# Mutations in a minibinder against a pyridoxamine 5'-phosphate oxidase family protein

The target is a pyridoxamine 5'-phosphate oxidase family protein from a Clostridiales bacterium.

Target sequence: MYKYEFFNCLDSLIADAKTAILATVDDDGRPKMRWMTPTTLKDRQGFIYSVAAKNSKKIDELSKNPKVEWMIQSRALDRIINIKGHINIIDNPSMKTEILQSIGKRLNVFWKINLENTEFVVLETVLEEAVYFEPMKGRTERIGFGEGDK

Starting binder sequence: MSEEEIIEMLMEIFRIAKKRFEEEMKKNGKNIDEDEEAYEQFIAMMFRILSDLLEELLEEMKKNQ

The predicted pose of the binder on its target:
């Protein structure tokens, strides 16, 4: 699978699913998982963006161990992407605005209401490796995002 | 019905659901500030539900024009 095909699949899958699972590592080395609302930016390939409350436990855990995995799956469960990466925590007002606009699209008011009184941060996942699955066809594609990738 | 009217209806639905969520948390002796992870899961769920409904309602609006 070419990288441009992968990024198109990723964008399509996020648009279909709207939510995805993020796995992080806690202080005891155990995986923890939760739903997230991911997005991508067209001018920043190789990244997945999401938001989290600044005081949530996952932020503390990520500051100690930024290694993560995403699972993103279509509503029909016929397409799945697993992504290994690491998270940069970003607390920049311009970035926060851009990411909320990207997540919300036609429902920007939803995010304005729900984050008006909440301090939040942007989670920037740097993609390192991905696996694309089509379970009904027995198809598996592996993609690496080493240095020099575009 | 316009897209803006649909969004206003969806936000009214959300406001009702959020009030019920807050009432359920109070029954457990908590508020949103005390369990931000529970609130984040509620918000992610609501965003997906409202986004799917908006897409479906806008598509139905196109079919009826």
């Amino acid at each position: 699978m070419y990288k441009y095909e992968f990024f198109n699949c990723l964008d399509s899958l996020i648009a279909d699913a709207k939510t995805a699972i993020l796995a992080t590592v806690d202080d005891d080395g155990r995986p923890k998982m939760r739903w997230m609302t991911p997005t991508t930016l067209k001018d920043r390939q190789g990244f997945i963006y999401s938001v989290a409350a600044k005081n949530s436990k996952k932020i503390d855990e990520l500051s100690k161990n930024p290694k993560v995995e995403w699972m993103i799956q279509s509503r029909a469960l016929d397409r799945i992407i697993n992504i290994k990466g690491h998270i940069n925590i970003i607390d920049n007002p311009s970035m926060k605005t851009e990411i909320l606009q990207s997540i919300g699209k036609r429902l920007n008011v939803f995010w304005k209401i729900n984050l008006e009184n909440t301090e939040f941060v942007v989670l920037e996942t740097v993609l390192e490796e991905a696996v694309y699955f089509e379970p009904m066809k027995g198809r598996t594609e592996r993609i690496g995002f080493g240095e020099g990738d575009k | 019905m316009s897209e803006e009217e649909i969004i206003e209806m969806l936000m009214e639905i959300f406001r009702i659901a959020k009030k019920r969520f807050e009432e359920e948390m109070k029954k457990n002796g908590k508020n949103i500030d005390e369990d931000e992870e529970a609130y984040e899961q509620f918000i992610a769920m609501m965003f997906r539900i409202l986004s799917d409904l908006l897409e479906e309602l806008l598509e139905e609006m196109k079919k009826n024009q």

All structures and binding outcomes here are computed predictions, with no experimental measurement behind them.

## The second helix and its neighbours in the first

Round 1. Arg48Ile — predicted call: far worse than the starting design. In the binder's second helix, Arg48 hydrogen-bonds to target Thr19 and rests against it, despite the like charge of target Arg75 nearby. Isoleucine cannot make that side-chain bond, which may contribute to the loss. The variant cannot be placed reliably on the target, so its contacts are unknown, and it is discarded.

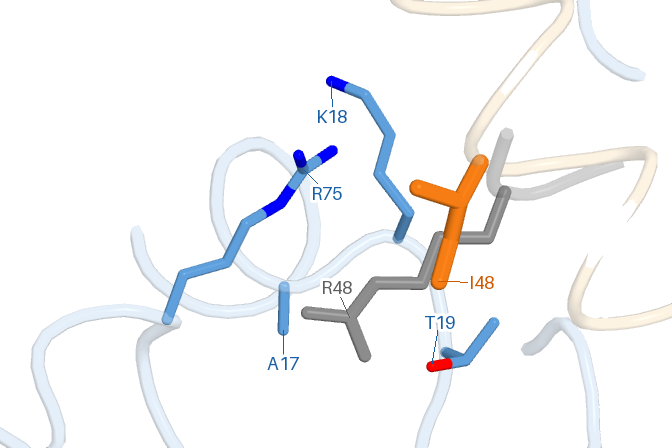
Arg48Ile beside target Ala17, Lys18, Thr19 and Arg75, with the old side chain in gray, the new one in orange and target residues in blue. These views use one predicted model apiece and draw its polar contacts as dashes; the description keeps to bonds found in a majority of the models.

Round 2. Flag on Glu55Asp: predicted affinity loss. The shorter acid, late in the second helix, keeps the salt bridge to target Lys18 and adds one to Arg106. Elsewhere the binder gains contacts with target Lys105 and Ile113, but its Glu3, Ile7 and Tyr39 lose their respective interactions with target Arg106, Leu107 and Asn114. The cost may lie in this wider rearrangement. Glu55 stays.

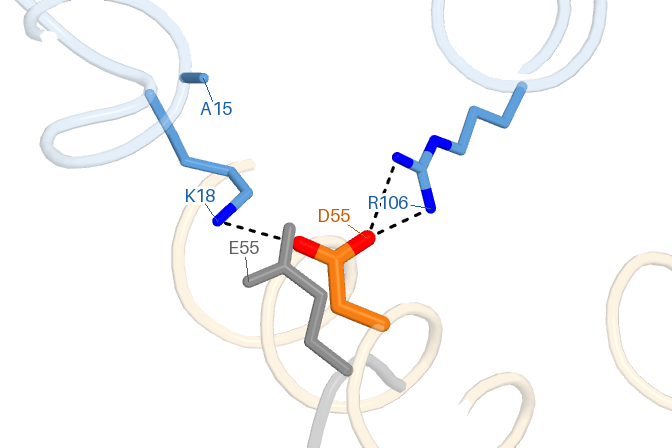
Glu55Asp with target Ala15, Lys18 and Arg106.

Round 3. Binding after Phe47Arg and Leu54Val together is predicted to be far weaker. Binder Phe47, midway along the second helix, sits in a largely nonpolar site formed by target Thr37, Ile103, Gly104, Leu107, Phe110 and Trp111. Binder Leu54 lies against target Arg106 and Leu107. Burying a charge in place of the ring is a plausible cause, but the variant has no dependable bound model and neither mutation is tested alone. Both are dropped.

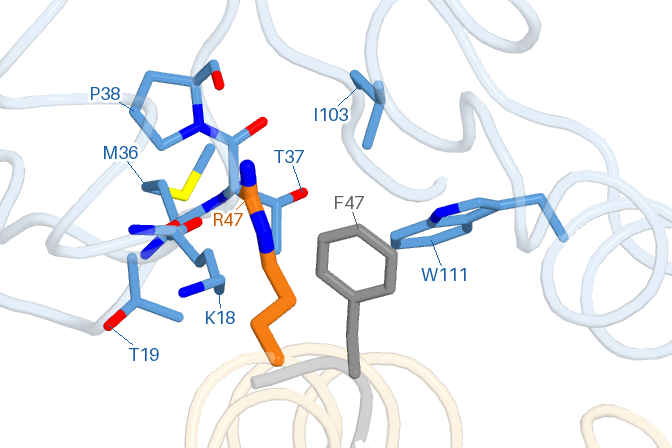
Phe47Arg, laid onto the earlier design's pose, among target residues including Thr37, Ile103 and Trp111.

Round 4. The predicted binding outcome for Ile43Met, compared with the best design so far, is a wash. Ile43, in the binder's second helix, contacts target Phe110, Trp111 and Asn114. Methionine gives up Trp111 but keeps the others, suggesting that another nonpolar side chain of similar size can serve here. Ile43 is retained.

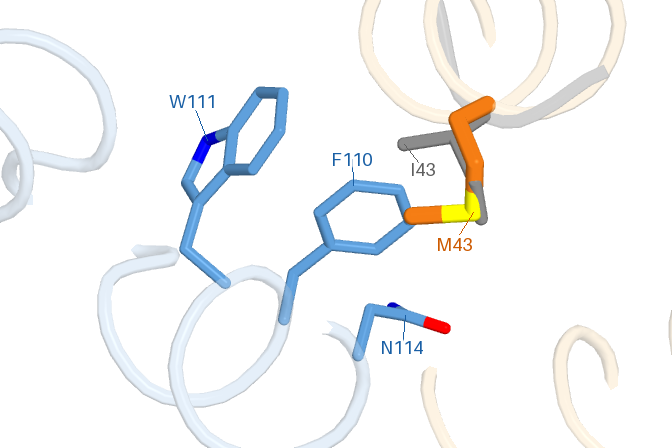
Ile43Met with target Phe110, Trp111 and Asn114.

Round 5. Predicted binding verdict, Glu36Asp in the binder: worsened. Near the start of the second helix, Glu36 only grazes target Ala53, Asn55 and Ser56. Aspartate settles against Ser56, and binder Glu37 gains a salt bridge to target Arg34, while binder Met45 and Asp52 lose packing against target Trp35 and Lys18. Holding a carboxylate close to uncharged residues may be costly, although the contacts do not establish this. The mutation is not kept.

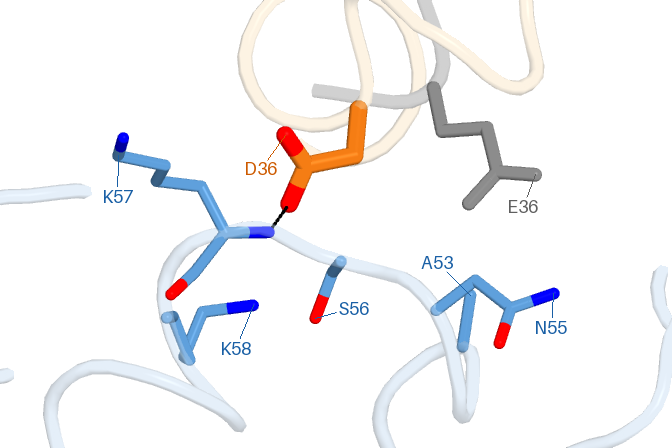
Glu36Asp with target Ala53, Asn55, Ser56, Lys57 and Lys58.

Round 6. Arg48Val — predicted call: worse. Valine loses the hydrogen bond to target Thr19 and scarcely reaches the surrounding surface. Binder Gln41 and Met45 also lose packing against target Arg34 and Trp35. Together with round 1, this suggests that the position needs reach and a hydrogen-bonding group, though the contacts do not explain why isoleucine costs more. Arg48 stays.

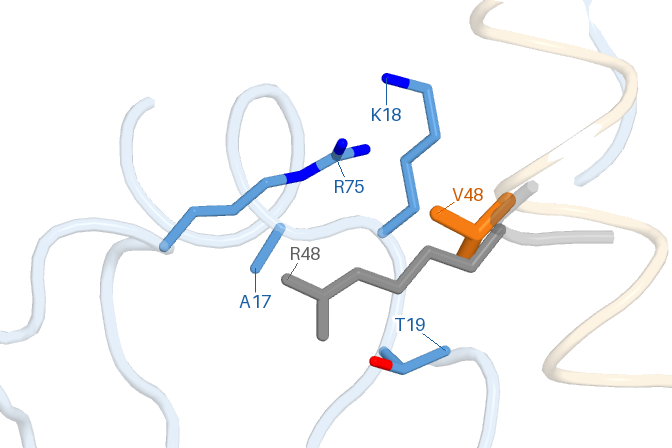
Arg48Val with target Ala17, Lys18, Thr19 and Arg75.

Round 7. Flag on Phe14Tyr: no predicted change in affinity. This ring in the binder's first helix lies against target Phe110 and Asn114 in both forms, and the new hydroxyl adds a hydrogen bond to Asn114. That bond may do little more than replace bonds to water. The starting design remains the best so far.

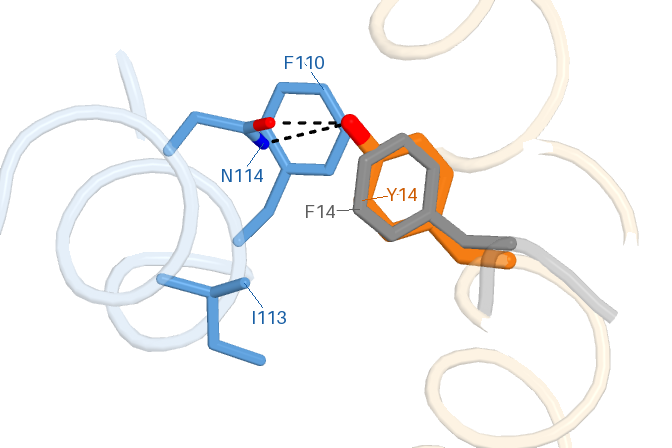
Phe14Tyr with target Phe110, Ile113 and Asn114.

Round 8. The predicted binding outcome for Glu55Phe, relative to the best design so far, is a loss. The salt bridge to target Lys18 disappears, and the ring finds no lasting partner. This part of the target appears to suit an acid, and round 2 suggests that the length of the acid also matters. Glutamate is retained.

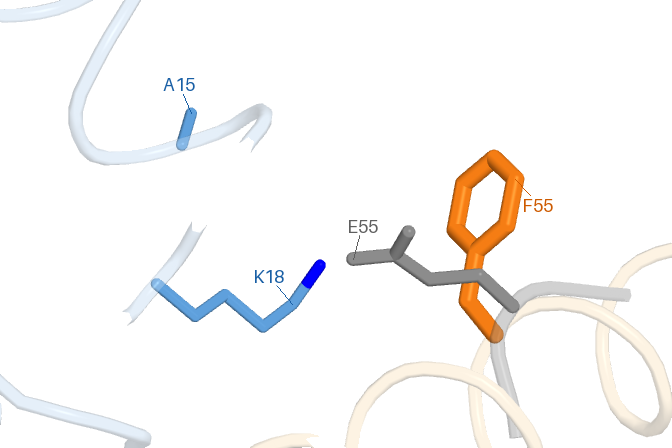
Glu55Phe with target Ala15 and Lys18.

Round 9. Predicted binding verdict, Glu3Met in the binder: steady. At the start of the first helix, Glu3 forms a salt bridge with target Arg106, which methionine merely brushes. Binder Arg48 meanwhile gains packing against target Lys18. The lost ion pair seems to contribute little, as is common where water competes for the charges. The mutation is not carried forward.

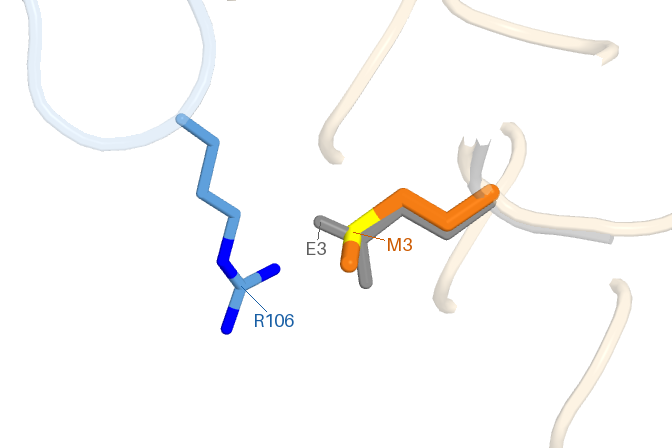
Glu3Met with target Arg106.

## The ends of the second helix and the interface rim

Round 10. Binding after Glu36Ile is predicted to be far stronger. Where glutamate made only glancing contact, isoleucine fits against target Ala53, Asn55 and Ser56. Binder Glu40, one helical turn away, also gains packing against target Ala53 and a hydrogen bond to Ser56. Replacing the acid with a nonpolar side chain probably lets this end of the helix seat more closely, consistent with the poor result for aspartate. This variant becomes the best design so far, and Ile36 is carried forward.

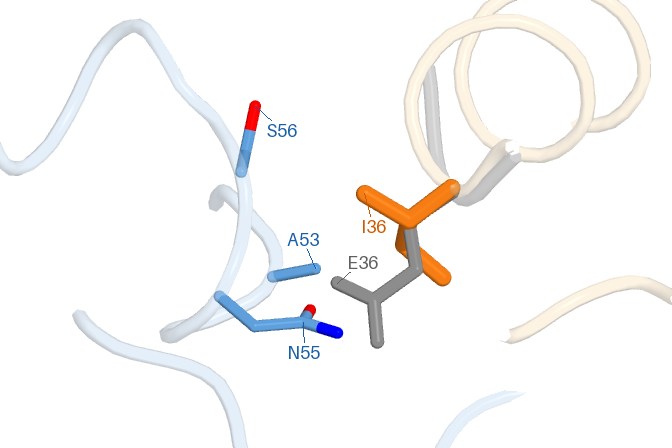
Glu36Ile with target Ala53, Asn55 and Ser56.

Round 11. Arg48Val with Glu55Ile — predicted call: worse. Binder Val48 touches target Thr19 without hydrogen-bonding to it, and binder Ile55 cannot keep the salt bridge to target Lys18. Binder Phe47 also loses contact with target Thr37. The loss cannot be divided between the mutations, but it agrees with the earlier signs that this target loop prefers polar partners. Neither is kept.

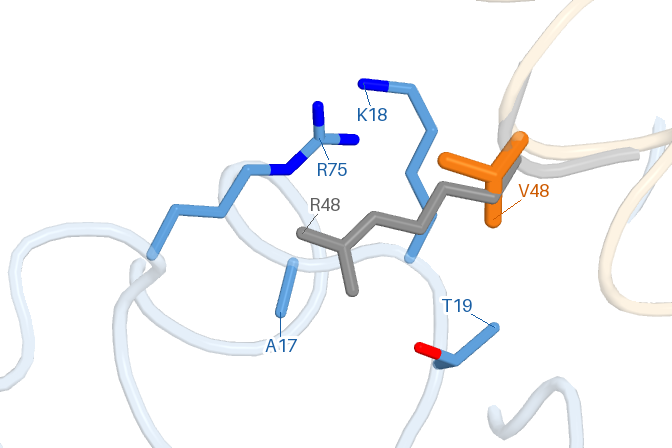
Arg48Val with target Ala17, Lys18, Thr19 and Arg75.

Round 12. Flag on Glu37Asn: predicted affinity loss. In the best design so far, binder Glu37 hydrogen-bonds to target Ser56 and the backbone of Lys57, and lies along Lys57. The shorter, neutral asparagine hardly reaches either, and binder Glu40 loses its packing against target Ala53. Glutamate's length, and perhaps its charge beside a lysine, seems to help secure this end of the helix. Glu37 stays.

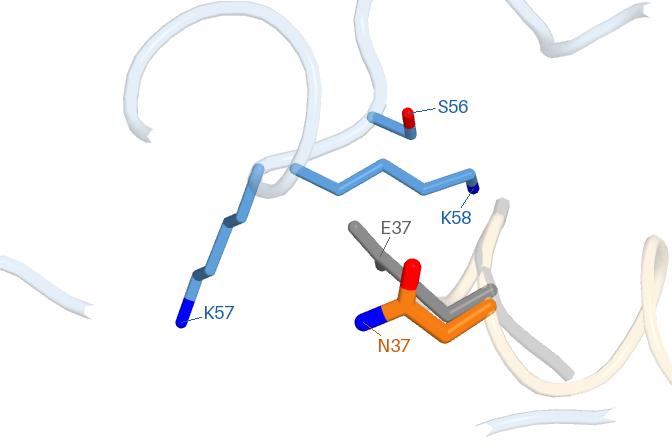
Glu37Asn with target Ser56, Lys57 and Lys58.

Round 13. Binding after Arg15Ile is predicted to be about the same. Arg15, in the binder's first helix, has only marginal contact with target Ile113, and isoleucine has no consistent contact at all. There appears to be little to lose at this position in the current design. The mutation is set aside.

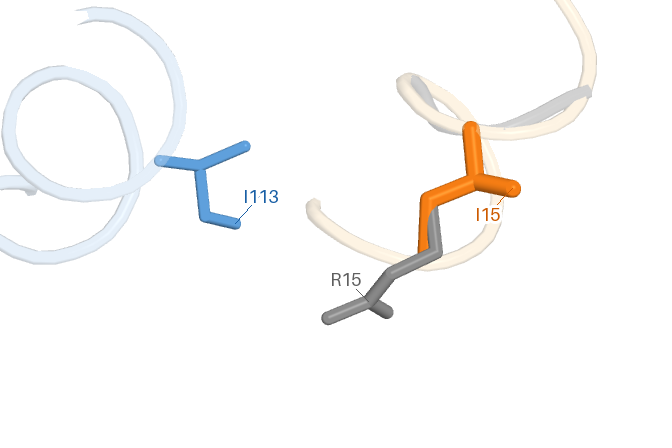
Arg15Ile with target Ile113.

Round 14. The predicted binding outcome for Asp33Ser, against the best design so far, is a wash. Asp33 lies in the loop joining the binder's helices and just skims target Asn55, whereas serine makes no persistent contact. Unlike the acid replaced at position 36, this one is probably too peripheral to matter. Asp33 is retained.

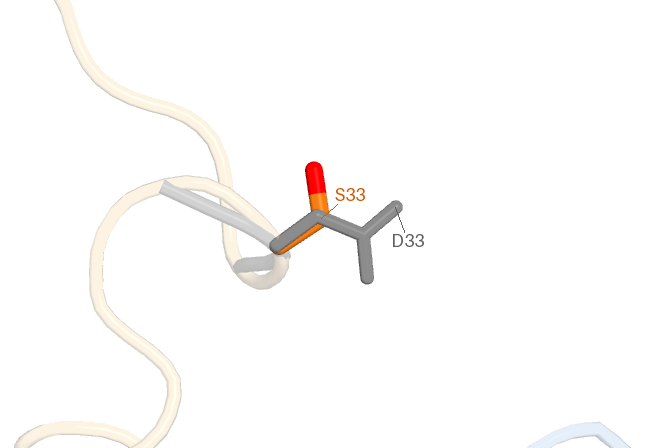
Asp33Ser, with no target residue close enough to be drawn.

Round 15. Predicted binding verdict, Ile36Pro in the binder: steady. Proline keeps the packing against target Asn55 and Ser56 but loses Ala53, while binder Met11 and Glu37 gain packing against target Leu107 and Ser56. Proline is often tolerated in the first turn of a helix. Its parity with isoleucine suggests that uncharged, nonpolar contact matters more here than exact shape. Ile36 stays.

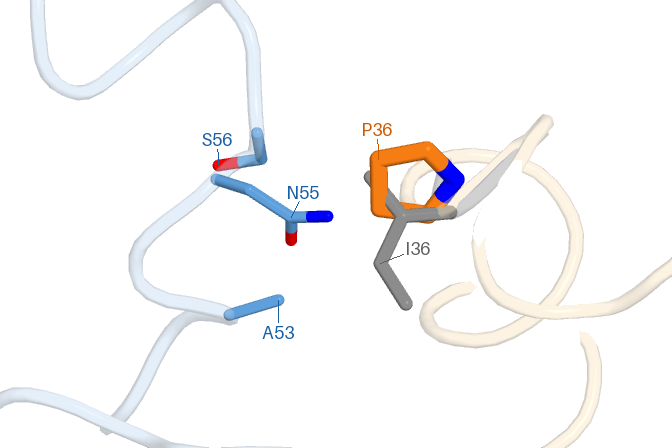
Ile36Pro with target Ala53, Asn55 and Ser56.

## The target surfaces around Phe110 and Trp35

Round 16. Phe14Tyr with Leu54Tyr — predicted call: better. Binder Tyr14 keeps its contacts with target Phe110 and Asn114, hydrogen-bonds to Asn114 and reaches Ile113. Binder Leu54 contacts only target Leu107 in the best design so far, whereas Tyr54 spans Arg106 as well. Along the first helix, binder Ile7 gains packing against target Arg106, and binder Met11 and Arg15 against target Ile113.

An aromatic ring offers a broad surface to an arginine side chain, which may favor Tyr54. Phe14Tyr alone is neutral in round 7, but that is on a different background, and Leu54Tyr is not tested alone, so the gain belongs to the pair. Both join Ile36 in the new best design so far.

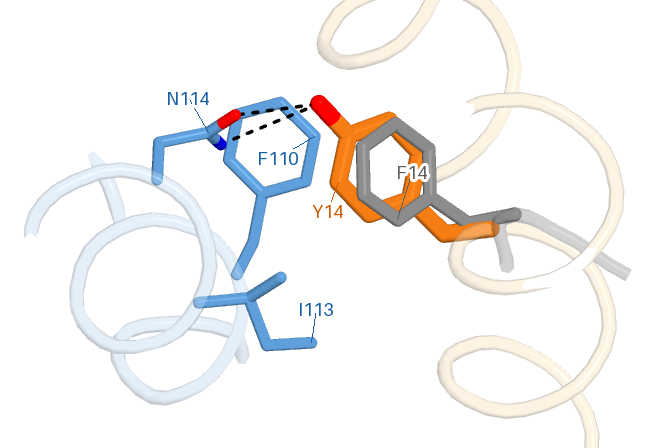
Phe14Tyr with target Phe110, Ile113 and Asn114.

Round 17. Flag on Ala44Val: affinity predicted to be essentially unchanged. Ala44, in the binder's second helix, touches target Trp35, and valine extends the contact to Thr19, Met36 and Thr37. However, binder Gln41 and Met45 lose packing against target Arg34 and Trp35. The extra bulk appears to trade one set of contacts for another, and Ala44 is retained.

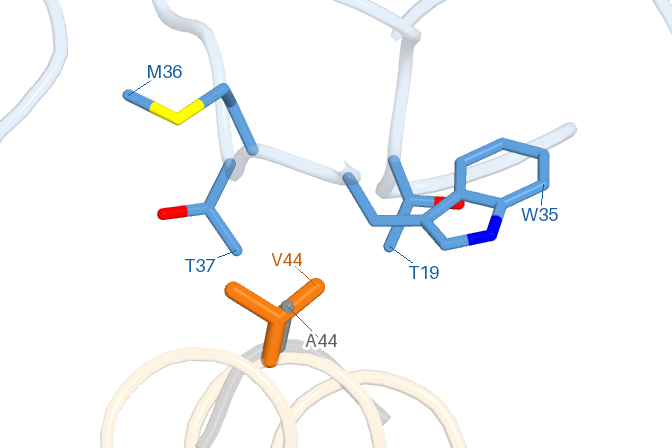
Ala44Val with target Thr19, Trp35, Met36 and Thr37.

Round 18. Binding after Gln41Gly is predicted to be weaker. From the second helix, binder Gln41 lies against Arg34 and Trp35 in a target strand and hydrogen-bonds to the Trp35 backbone. Glycine keeps none of these interactions. Their removal probably explains the result, although glycine may also destabilize the helix. The mutation is discarded.

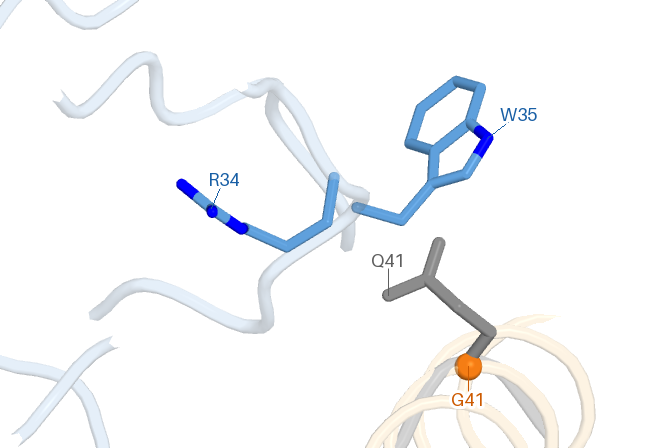
Gln41Gly with target Arg34 and Trp35.

Round 19. The predicted binding outcome for Tyr39Asn, compared with the best design so far, is a loss. Tyr39, in the binder's second helix, hydrogen-bonds to target Asn114 and rests against Thr118. Asparagine is also polar but seems too short to reach them. Binder Tyr14 and Arg15 lose contact with target Ile113, and binder Ile36 with target Ala53, suggesting that the tyrosine helps position both helices. Tyr39 stays.

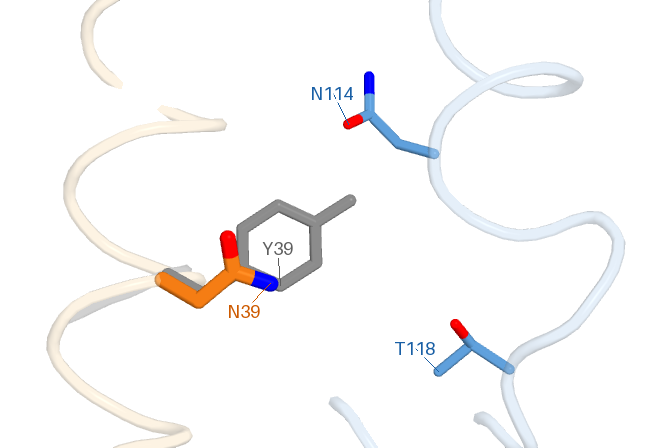
Tyr39Asn with target Asn114 and Thr118.

## The interface as a whole

The best design overall comes from round 16 and carries Phe14Tyr, Glu36Ile and Leu54Tyr. It is predicted to bind far better than the starting design, and its interface is modelled with confidence.

Final binder sequence: MSEEEIIEMLMEIYRIAKKRFEEEMKKNGKNIDEDIEAYEQFIAMMFRILSDLYEELLEEMKKNQ

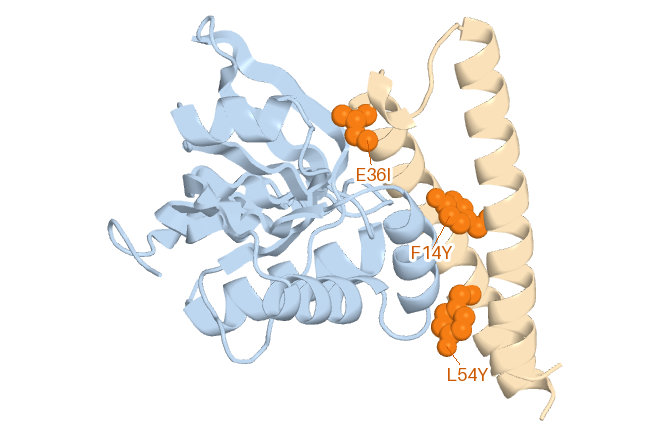
The whole final complex, with the target in pale blue, the binder in pale orange and the side chains that differ from the start as orange spheres.

The predictions favor a nonpolar core around target Phe110 and Trp111, built from binder Phe47 and Ile43 and flanked by Met11, Met46, Leu50 and an aromatic ring at position 14. Methionine is also tolerated at 43, and tyrosines at 14 and 54 are favored as a pair. The largest predicted gain comes from a nonpolar residue at binder position 36, facing target Ala53, Asn55 and Ser56, where proline does about as well as isoleucine.

Around that core, the predictions favor polar side chains long enough to reach their partners. Binder Glu37 meets the target loop at Lys57, Tyr39 meets target Asn114, Gln41 the backbone of target Trp35, Arg48 target Thr19, and Glu55 target Lys18. Binder Glu40 and Asp52 also form salt bridges in the model, but neither is tested by mutation. Binder positions 3, 15, 33 and 44 accept the substitutions tried without predicted benefit.

The predictions disfavor an acid at binder position 36, shorter side chains at 37, 39, 41 or 55, and nonpolar replacements at 48 or 55. A charge in place of binder Phe47 is probably also best avoided, although that inference rests on a double mutation.